Engineer: The binder covers a helical surface formed by stretches near both ends of the target, the type III-B CRISPR module-associated protein Cmr5 from Teredinibacter turnerae.

The target sequence is: MTQAIAQQQNQKRAASALKWLQDNKRTQFSSELKPKSAQFPVMIHSAGLGQACAFYKSRENGTAEKALYEKLSRWLTQEMDEPIYANTPTGQSDLLAAITTSSQDKYRLAQIEAQAYLFWIKHLAKAELAGSET

The starting minibinder, 86 residues long, is: DEFEVLRERLLSYKESFEVEDESNYDEAVELVIEAGKKSDDLEEVRRLVNARRAEVEDPELQELISNLFVLYAVFRDRYLAEQAAQ

Computed backbone of the complex, before any changes:
Amino acid sequence: MTQAIAQQQNQKRAASALKWLQDNKRTQFSSELKPKSAQFPVMIHSAGLGQACAFYKSRENGTAEKALYEKLSRWLTQEMDEPIYANTPTGQSDLLAAITTSSQDKYRLAQIEAQAYLFWIKHLAKAELAGSET
Amino acid sequence: DEFEVLRERLLSYKESFEVEDESNYDEAVELVIEAGKKSDDLEEVRRLVNARRAEVEDPELQELISNLFVLYAVFRDRYLAEQAAQ
């Protein structure tokens, strides 16, 4: 029973990641998506979700880092079933803002979910971006 | 045949997974595909895959079976949708 629910959630993560990669295969930053998507979960592991997100968010619009941050932010605050950081009373829908105003328990859940989501981005990126020419 | 298309699609991700033993990846793909051949019902395929995964001792193979079943489910849905659009 619990396995089936966890696997269904994981299916939604993978489907979302796949679509996002396909939607972005022709962007100017697409060549950076493979290395930057591989680096994001490593940075979360070594420095924590907050610092990794601050670094990725700090990059300029149009970079792979910024795009990855924005996608992760949308997933955790809006797109996943039962978002960990649902819209705040003040309208905060940005992940980094939500982290700074929310409990440590939600932060721990968010870090686990971020790793689960970025797993699919990382592992799908190489094949999806290489296969876009065909 | 649809299972050859699905097998090839699943195999295309082997290099992006950081597997210690590449034969584990191939074994996980075949396990999932063989389960998928036994039923059109995804929930039955999930049960078959999970039963086989419970018998596996290698943690890398266990994890690959779980992840490749997820990809199988995603790609099967897309394959069926593409066929329906014809």
């Amino acid at each position: 029973m619990t396995q089936a629910i966890a696997q269904q959630q994981n299916q939604k993560r993978a489907a979302s990641a796949l679509k996002w990669l396909q939607d972005n295969k022709r962007t100017q930053f697409s060549s950076e998506l493979k290395p930057k998507s591989a680096q994001f979960p490593v940075m979360i592991h070594s420095a924590g979700l907050g610092q990794a997100c601050a670094f990725y968010k700090s990059r300029e619009n149009g970079t792979a880092e910024k795009a990855l941050y924005e996608k992760l932010s949308r997933w955790l605050t809006q797109e996943m079933d039962e978002p960990i950081y649902a819209n705040t009373p003040t309208g905060q829908s940005d992940l980094l803002a939500a982290i700074t105003t929310s409990s440590q328990d939600k932060y721990r859940l968010a870090q686990i979910e971020a790793q689960a989501y970025l797993f699919w981005i990382k592992h799908l990126a190489k094949a999806e971006l290489a296969g876009s020419e065909t | 045949d649809e299972f050859e298309v699905l097998r090839e699609r699943l195999l295309s991700y082997k290099e992006s997974f950081e597997v210690e033993d590449e034969s584990n990846y191939d074994e996980a793909v075949e396990l999932v595909i063989e389960a998928g051949k036994k039923s059109d019902d995804l929930e039955e395929v999930r049960r078959l895959v999970n039963a086989r995964r419970a018998e596996v001792e290698d943690p890398e193979l266990q994890e690959l079976i779980s992840n490749l079943f997820v990809l199988y489910a995603v790609f099967r849905d897309r394959y069926l949708a593409e066929q329906a659009a014809q």

How do they meet?

Analyst: The target offers a polar patch around Gln3, Gln7 and Gln11, an aromatic patch at Phe119, Trp120 and His123, and charges at Lys126 and Glu128. Binder helix 3 faces the glutamines, helix 1 covers His123 and the charges, and helix 4 spans both stretches. All structures and binding changes here are computed, and no measurement has confirmed them.

Engineer: What does R46S+N67V+L71W do to the binder?

Analyst: It comes out far behind in the prediction. Binder Arg46 originally hydrogen-bonds to target Gln7 and Gln11, while Asn67 and Leu71 lie against target Trp120. Serine may lack the reach and tryptophan may crowd the site, but the candidate cannot be placed reliably.

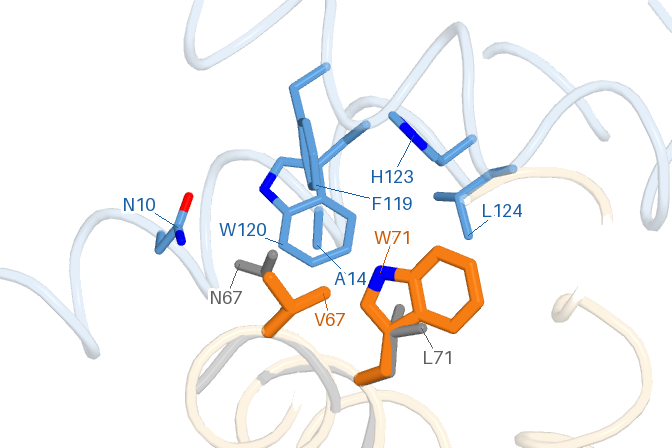
L71W and N67V near target Phe119, Trp120 and Leu124, overlaid on the earlier pose, with old side chains gray, new ones orange and target residues blue. Here and below, any dashes link polar atoms that lie close in one sampled model; the discussion ignores those that don't recur across predictions.

Engineer: And F17Y+S66Q+R78S?

Analyst: That is predicted to weaken binding greatly. Binder Tyr17 keeps the phenylalanine's contacts with target Phe119 and His123, and Gln66 only grazes target Gln7. Ser78 gives up arginine's hold on target Leu18 and Gln22, and binder Ser16 loses its hydrogen bond to the His123 backbone. No single substitution can be blamed.

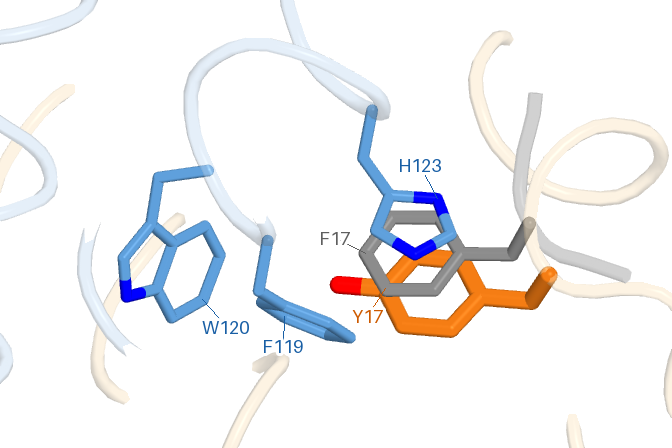
F17Y beside target Phe119, Trp120 and His123.

Engineer: What about E15Y+F75Y?

Analyst: The candidate is much less likely to bind, by the model, and its placement is uncertain. Tyrosine cannot form binder Glu15's salt bridge with target Lys126. At 75, it adds a hydroxyl to a ring resting on greasy target Leu18, perhaps an awkward place for a polar group.

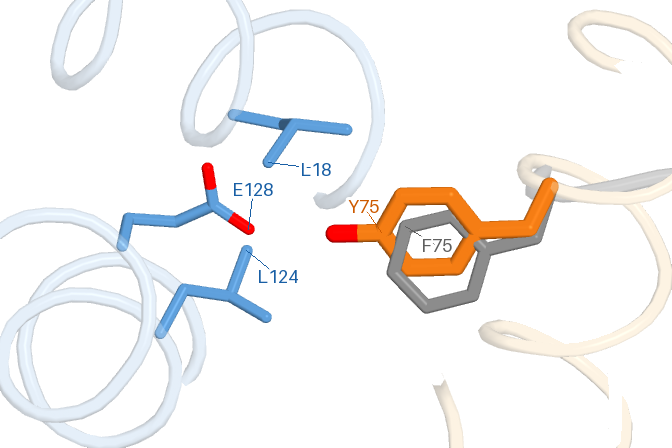
F75Y overlaid on the earlier pose, near target Leu18, Leu124 and Glu128.

Engineer: How does N50S+F69K+L71W fare?

Analyst: It falls far behind in the prediction, with no dependable arrangement. Serine shortens binder Asn50, which hydrogen-bonds to target Gln3 and Gln7, and Lys69 brings charge to the edge of that patch. Trp71 again puts a large ring where leucine meets target Trp120 and Leu124.

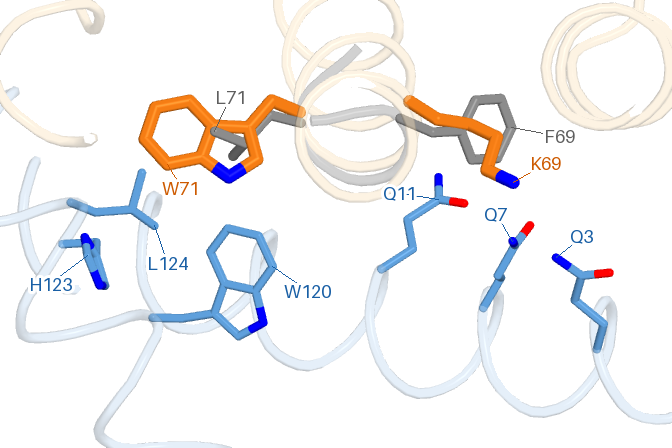
L71W and F69K with target Gln7, Gln11, Trp120 and Leu124.

Engineer: What happens with R46Y+N67I+V70L?

Analyst: Predicted binding weakens sharply, and the model finds no convincing fit. Binder Val70 sits among target Asn10, Gln11 and Trp120, where leucine may be too long. The polar side chains at 46 and 67 change too, so the cause stays open.

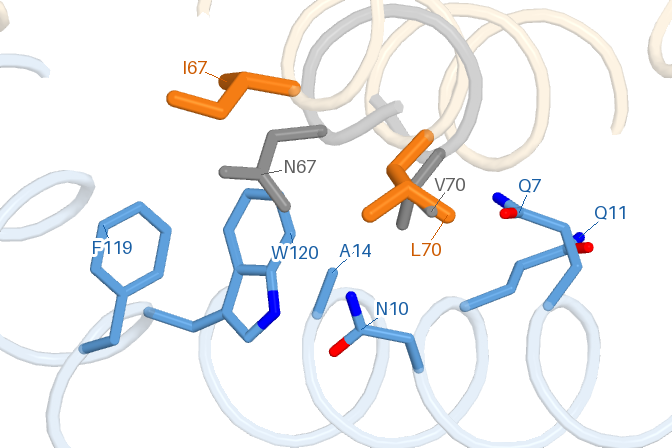
V70L and N67I near target Asn10, Gln11, Phe119 and Trp120.

Engineer: And F17L+L71M, which keeps both positions hydrophobic?

Analyst: The pair comes out far behind in the prediction and has no trustworthy placement. Binder Phe17 meets target Phe119 and His123, and Leu71 meets Trp120 and Leu124. Losing a flat ring or a branched tip may spoil the fit, suggesting that shape matters as well as greasiness.

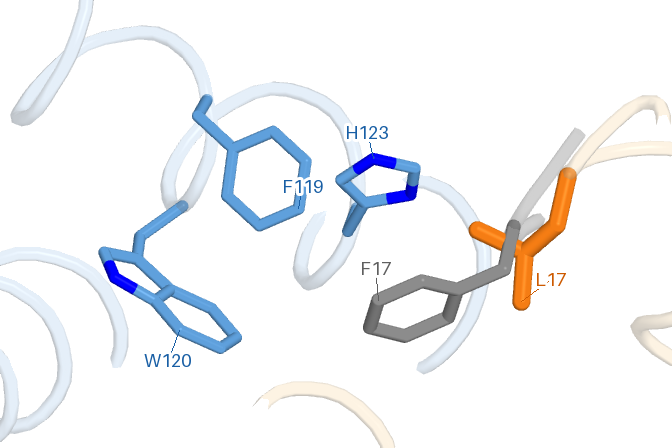
F17L beside target Phe119, Trp120 and His123.

Engineer: What about F17L+N67H+V70P?

Analyst: By the model, binding becomes far less likely, and the complex is poorly defined. All three original binder residues touch the target's aromatic patch. Proline also removes a backbone hydrogen-bond donor within helix 4 and could distort it.

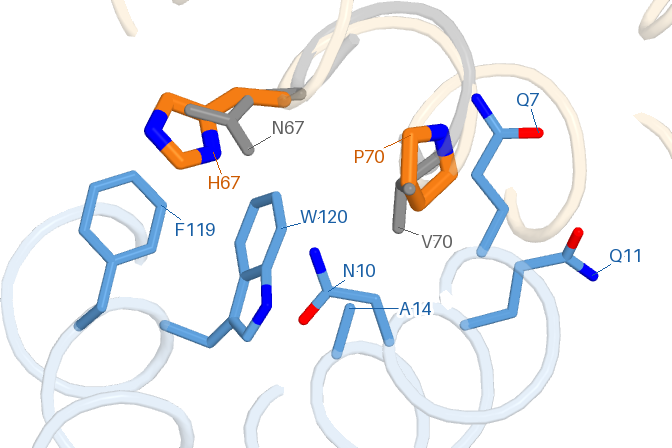
V70P and N67H overlaid on the earlier pose, near target Asn10, Gln11, Phe119 and Trp120.

Engineer: How does S16A+N50Q+S66N compare?

Analyst: It is predicted to strengthen binding and becomes the current lead. Binder Ala16 still touches target Lys126 but drops serine's hydrogen bond to the His123 backbone. Gln50 loses asparagine's hydrogen bonds, Asn66 just brushes target Gln7, and Arg46 lets go of target Gln11. These contacts do not explain the gain, though alanine's preference for helices might contribute.

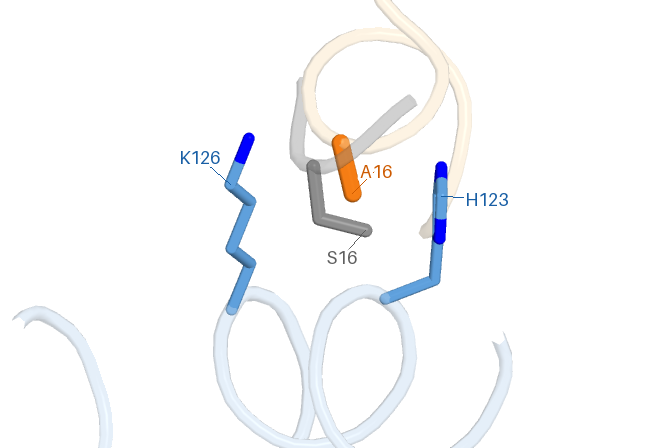
S16A beside target His123 and Lys126.

Engineer: What does R46Y+R78I do to that lead?

Analyst: It comes out ahead in the prediction, so both substitutions are carried forward. Binder Tyr46 rests on target Gln7 but leaves Ala4. Ile78 loses the hydrogen bond to target Gln22 and only skims Leu18, which binder Phe75 also stops leaning on. Again, the contacts offer no clear reason.

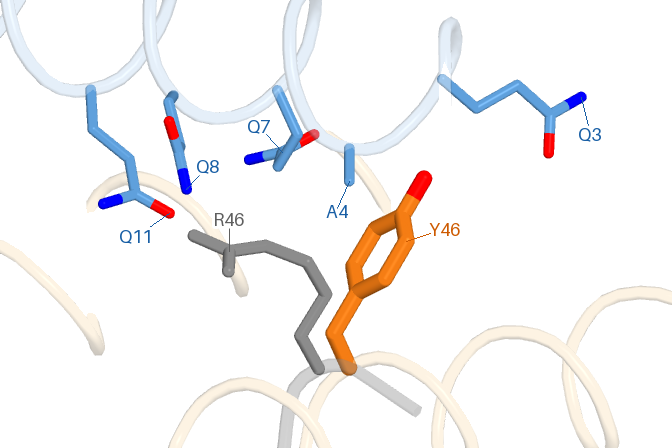
R46Y near target Ala4, Gln7 and Gln11.

Engineer: And R9W+F17T+L42I?

Analyst: This candidate is far less likely to bind than the current lead, by the model, and cannot be positioned reliably. Binder Arg9 and Leu42 touch the target only lightly in the lead, whereas Phe17 lies against target His123. Small, polar threonine probably cannot replace that ring, although the other substitutions may contribute.

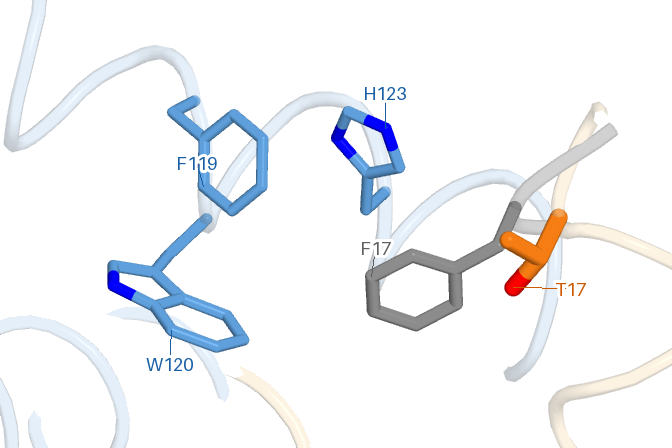
F17T overlaid on the earlier pose, near target Phe119, Trp120 and His123.

Engineer: What about L71K+V74A?

Analyst: A large loss of binding is predicted, with no settled placement. Lysine brings charge where binder Leu71 meets target Trp120, and alanine trims the valine covering target Ala15. A buried charge and a gap are both plausible costs.

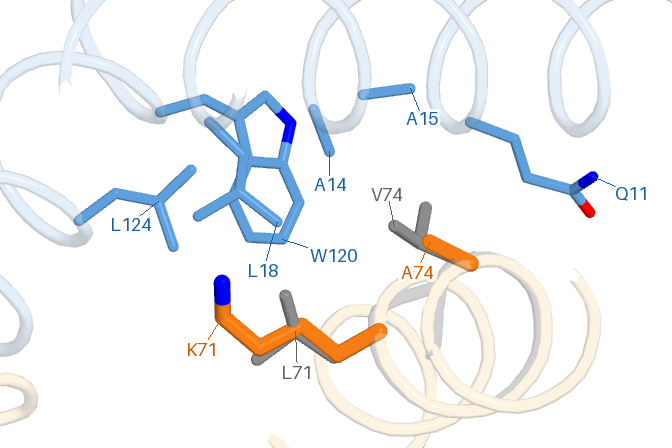
V74A and L71K overlaid on the earlier pose, near target Ala15, Leu18, Trp120 and Leu124.

Engineer: How does Y46R+Q50N+R53I fare?

Analyst: It moves ahead in the prediction and becomes the current lead. Restored binder Arg46 and Asn50 both hydrogen-bond to target Gln7, as Asn66 now does, while Ile53 lightly touches Gln3 and Gln7. Binder Val70 gains contact with Gln7, and Val74 with target Gln11. A glutamine amide both donates and accepts hydrogen bonds, so this polar network may explain the gain, though the substitutions share the credit.

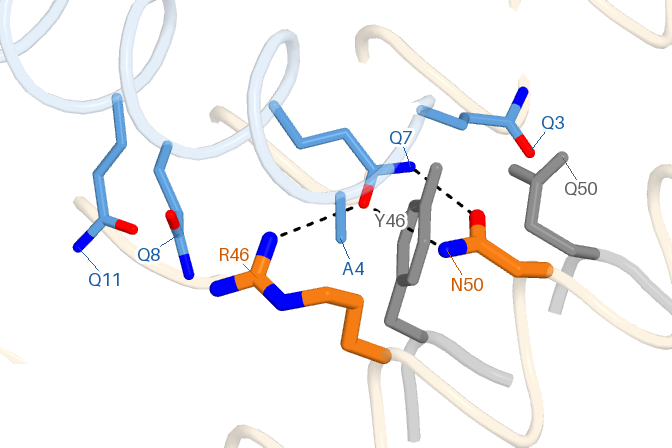
Y46R and Q50N near target Gln3, Ala4 and Gln7.

Engineer: What happens with R9K+A16W+F69K?

Analyst: The prediction puts it far behind, without a credible fit. In the lead, binder Arg9 forms a salt bridge with target Glu128, Ala16 touches Lys126, and Phe69 rests on Gln7. Lys9 keeps the charge but changes its geometry, Trp16 may be too bulky, and Lys69 removes a ring.

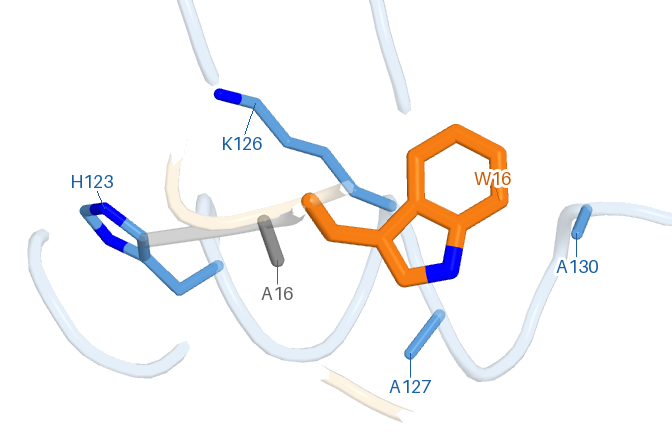
A16W near target His123, Lys126 and Ala127.

Engineer: And A16Y+R46Y+N66R?

Analyst: Binding is predicted to weaken greatly. Binder Tyr16 adds contact with target Ala127, and Tyr46 hydrogen-bonds to the backbone of target Gln3. However, positions 46, 50 and 66 all lose their hydrogen bonds to Gln7. Since Tyr46 belongs to an earlier lead, its effect probably depends on its neighbors.

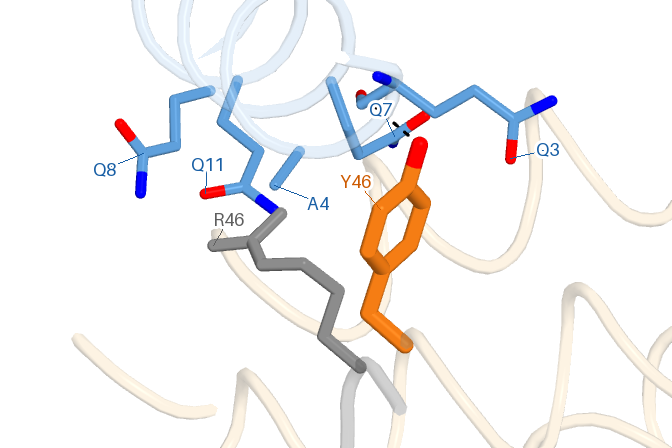
R46Y beside target Gln3, Ala4 and Gln7.

Engineer: What about L42T+L71F+D77N?

Analyst: It is much less likely to bind, by the model. Binder Phe71 reaches target Leu124 as well as Trp120, but Asn77 loses aspartate's hydrogen bond to target Gln11, and Thr42 makes no lasting contact. Binder Arg46 switches its hydrogen bond from Gln7 to Gln11. The disturbed polar patch may outweigh any extra hydrophobic contact.

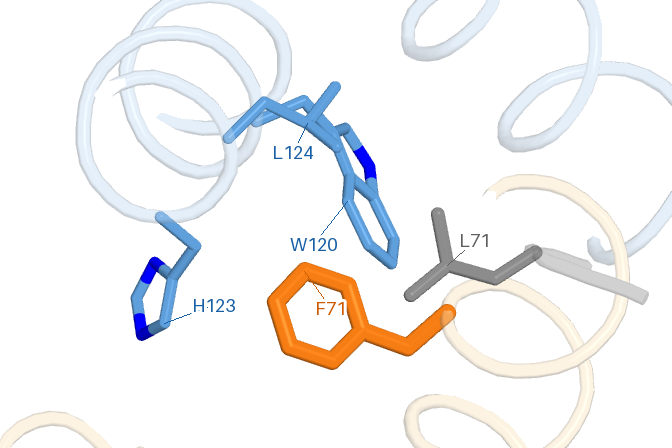
L71F near target Trp120, His123 and Leu124.

Engineer: How does E43T+N67I compare?

Analyst: It comes out behind in the prediction. Binder Ile67 touches target Phe119 and Trp120 just as asparagine does, and Thr43 loses a faint contact with target Gln8. Elsewhere, binder Ala16 and Phe17 gain contacts in the aromatic patch, while Tyr13 eases off target Glu128 and Val70 off Gln7. These mixed shifts leave the cause unclear.

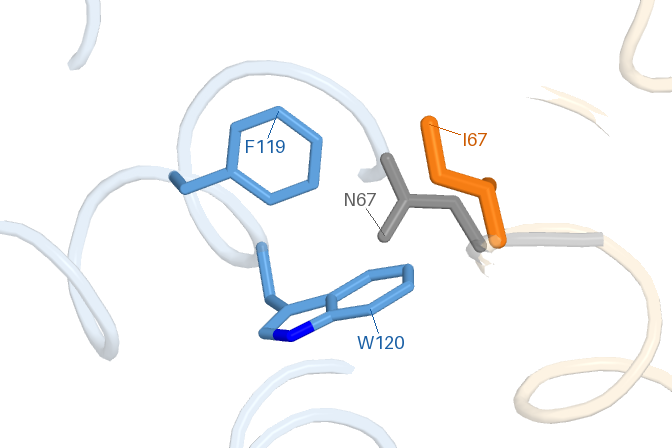
N67I beside target Phe119 and Trp120.

Engineer: And E15K+I78L?

Analyst: Predicted binding is about the same, and the current lead stays. Binder Glu15 only grazes target Lys126 in this lead, and Lys15 has no lasting contact. Leu78 skims target Leu18 as isoleucine does. Both positions appear peripheral here, which may explain the tolerance.

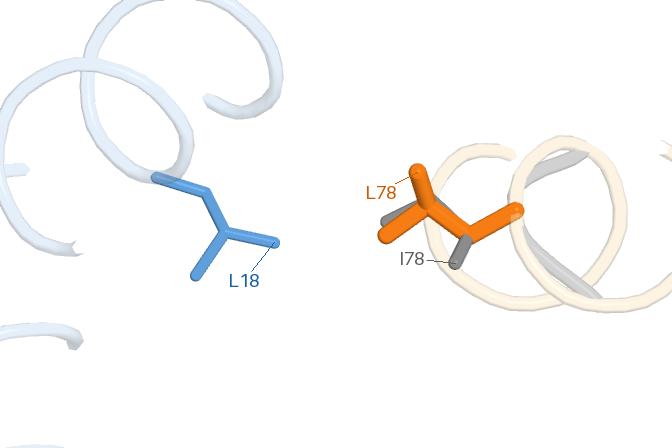
I78L beside target Leu18.

Engineer: What does A16S+R46E+A73P do?

Analyst: It is predicted to weaken binding substantially. Binder Ser16 regains its hydrogen bond to the target His123 backbone, but binder Glu18 loses its salt bridge with Lys126. Glu46 hardly reaches target Gln7, and Asn50 and Asn66 lose their hydrogen bonds to it. Pro73 still touches target Gln11 but may strain helix 4.

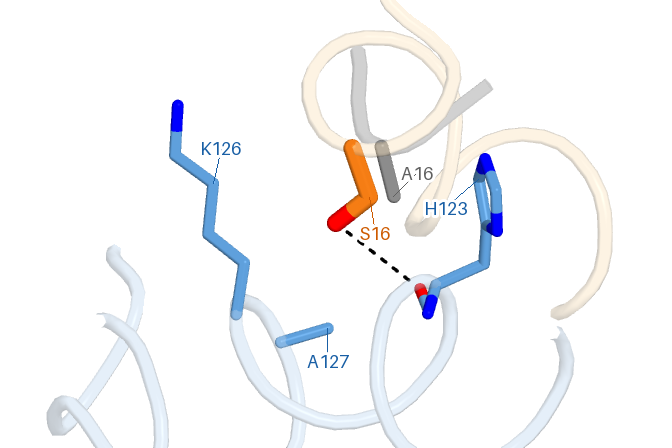
A16S near target His123, Lys126 and Ala127.

Engineer: Which design is best overall?

Analyst: The lead produced by Y46R+Q50N+R53I comes out far ahead of the start in the prediction, with a confidently modelled interface. Its net changes are S16A+R53I+S66N+R78I.

Its sequence is: DEFEVLRERLLSYKEAFEVEDESNYDEAVELVIEAGKKSDDLEEVRRLVNARIAEVEDPELQELINNLFVLYAVFRDIYLAEQAAQ

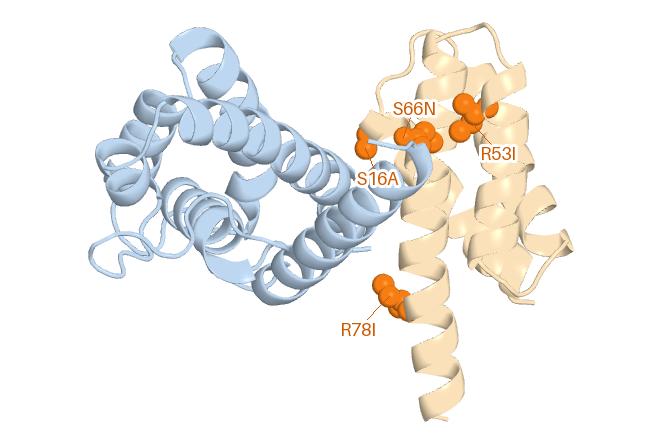
The final complex, with the target pale blue, the binder pale orange and side chains that differ from the start as orange spheres.

Engineer: So what does this target want from a binder?

Analyst: The predictions favor polar partners for its glutamines: binder Arg46, Asn50 and Asn66 for target Gln7, and Asp77 for Gln11. They favor compact hydrophobic side chains along helix 4, with binder Val70 and Leu71 against target Trp120 and Val74 against Ala14 and Ala15. Binder Asn67 also borders Trp120, while the rings of Phe17 and Phe75 cover target His123 and Leu18.

At the charged edge, they favor binder Arg9 and Tyr13 facing target Glu128, and Glu18 and a small Ala16 facing Lys126. Position 15 appears tolerant in the best design, and 78 accepts isoleucine or leucine.

They disfavor candidates that replace Phe17 or Leu71, put large rings at 16, bring lysine to 69 or 71, or insert proline into helix 4. Because the substitutions come in groups, these preferences are inferences rather than isolated effects.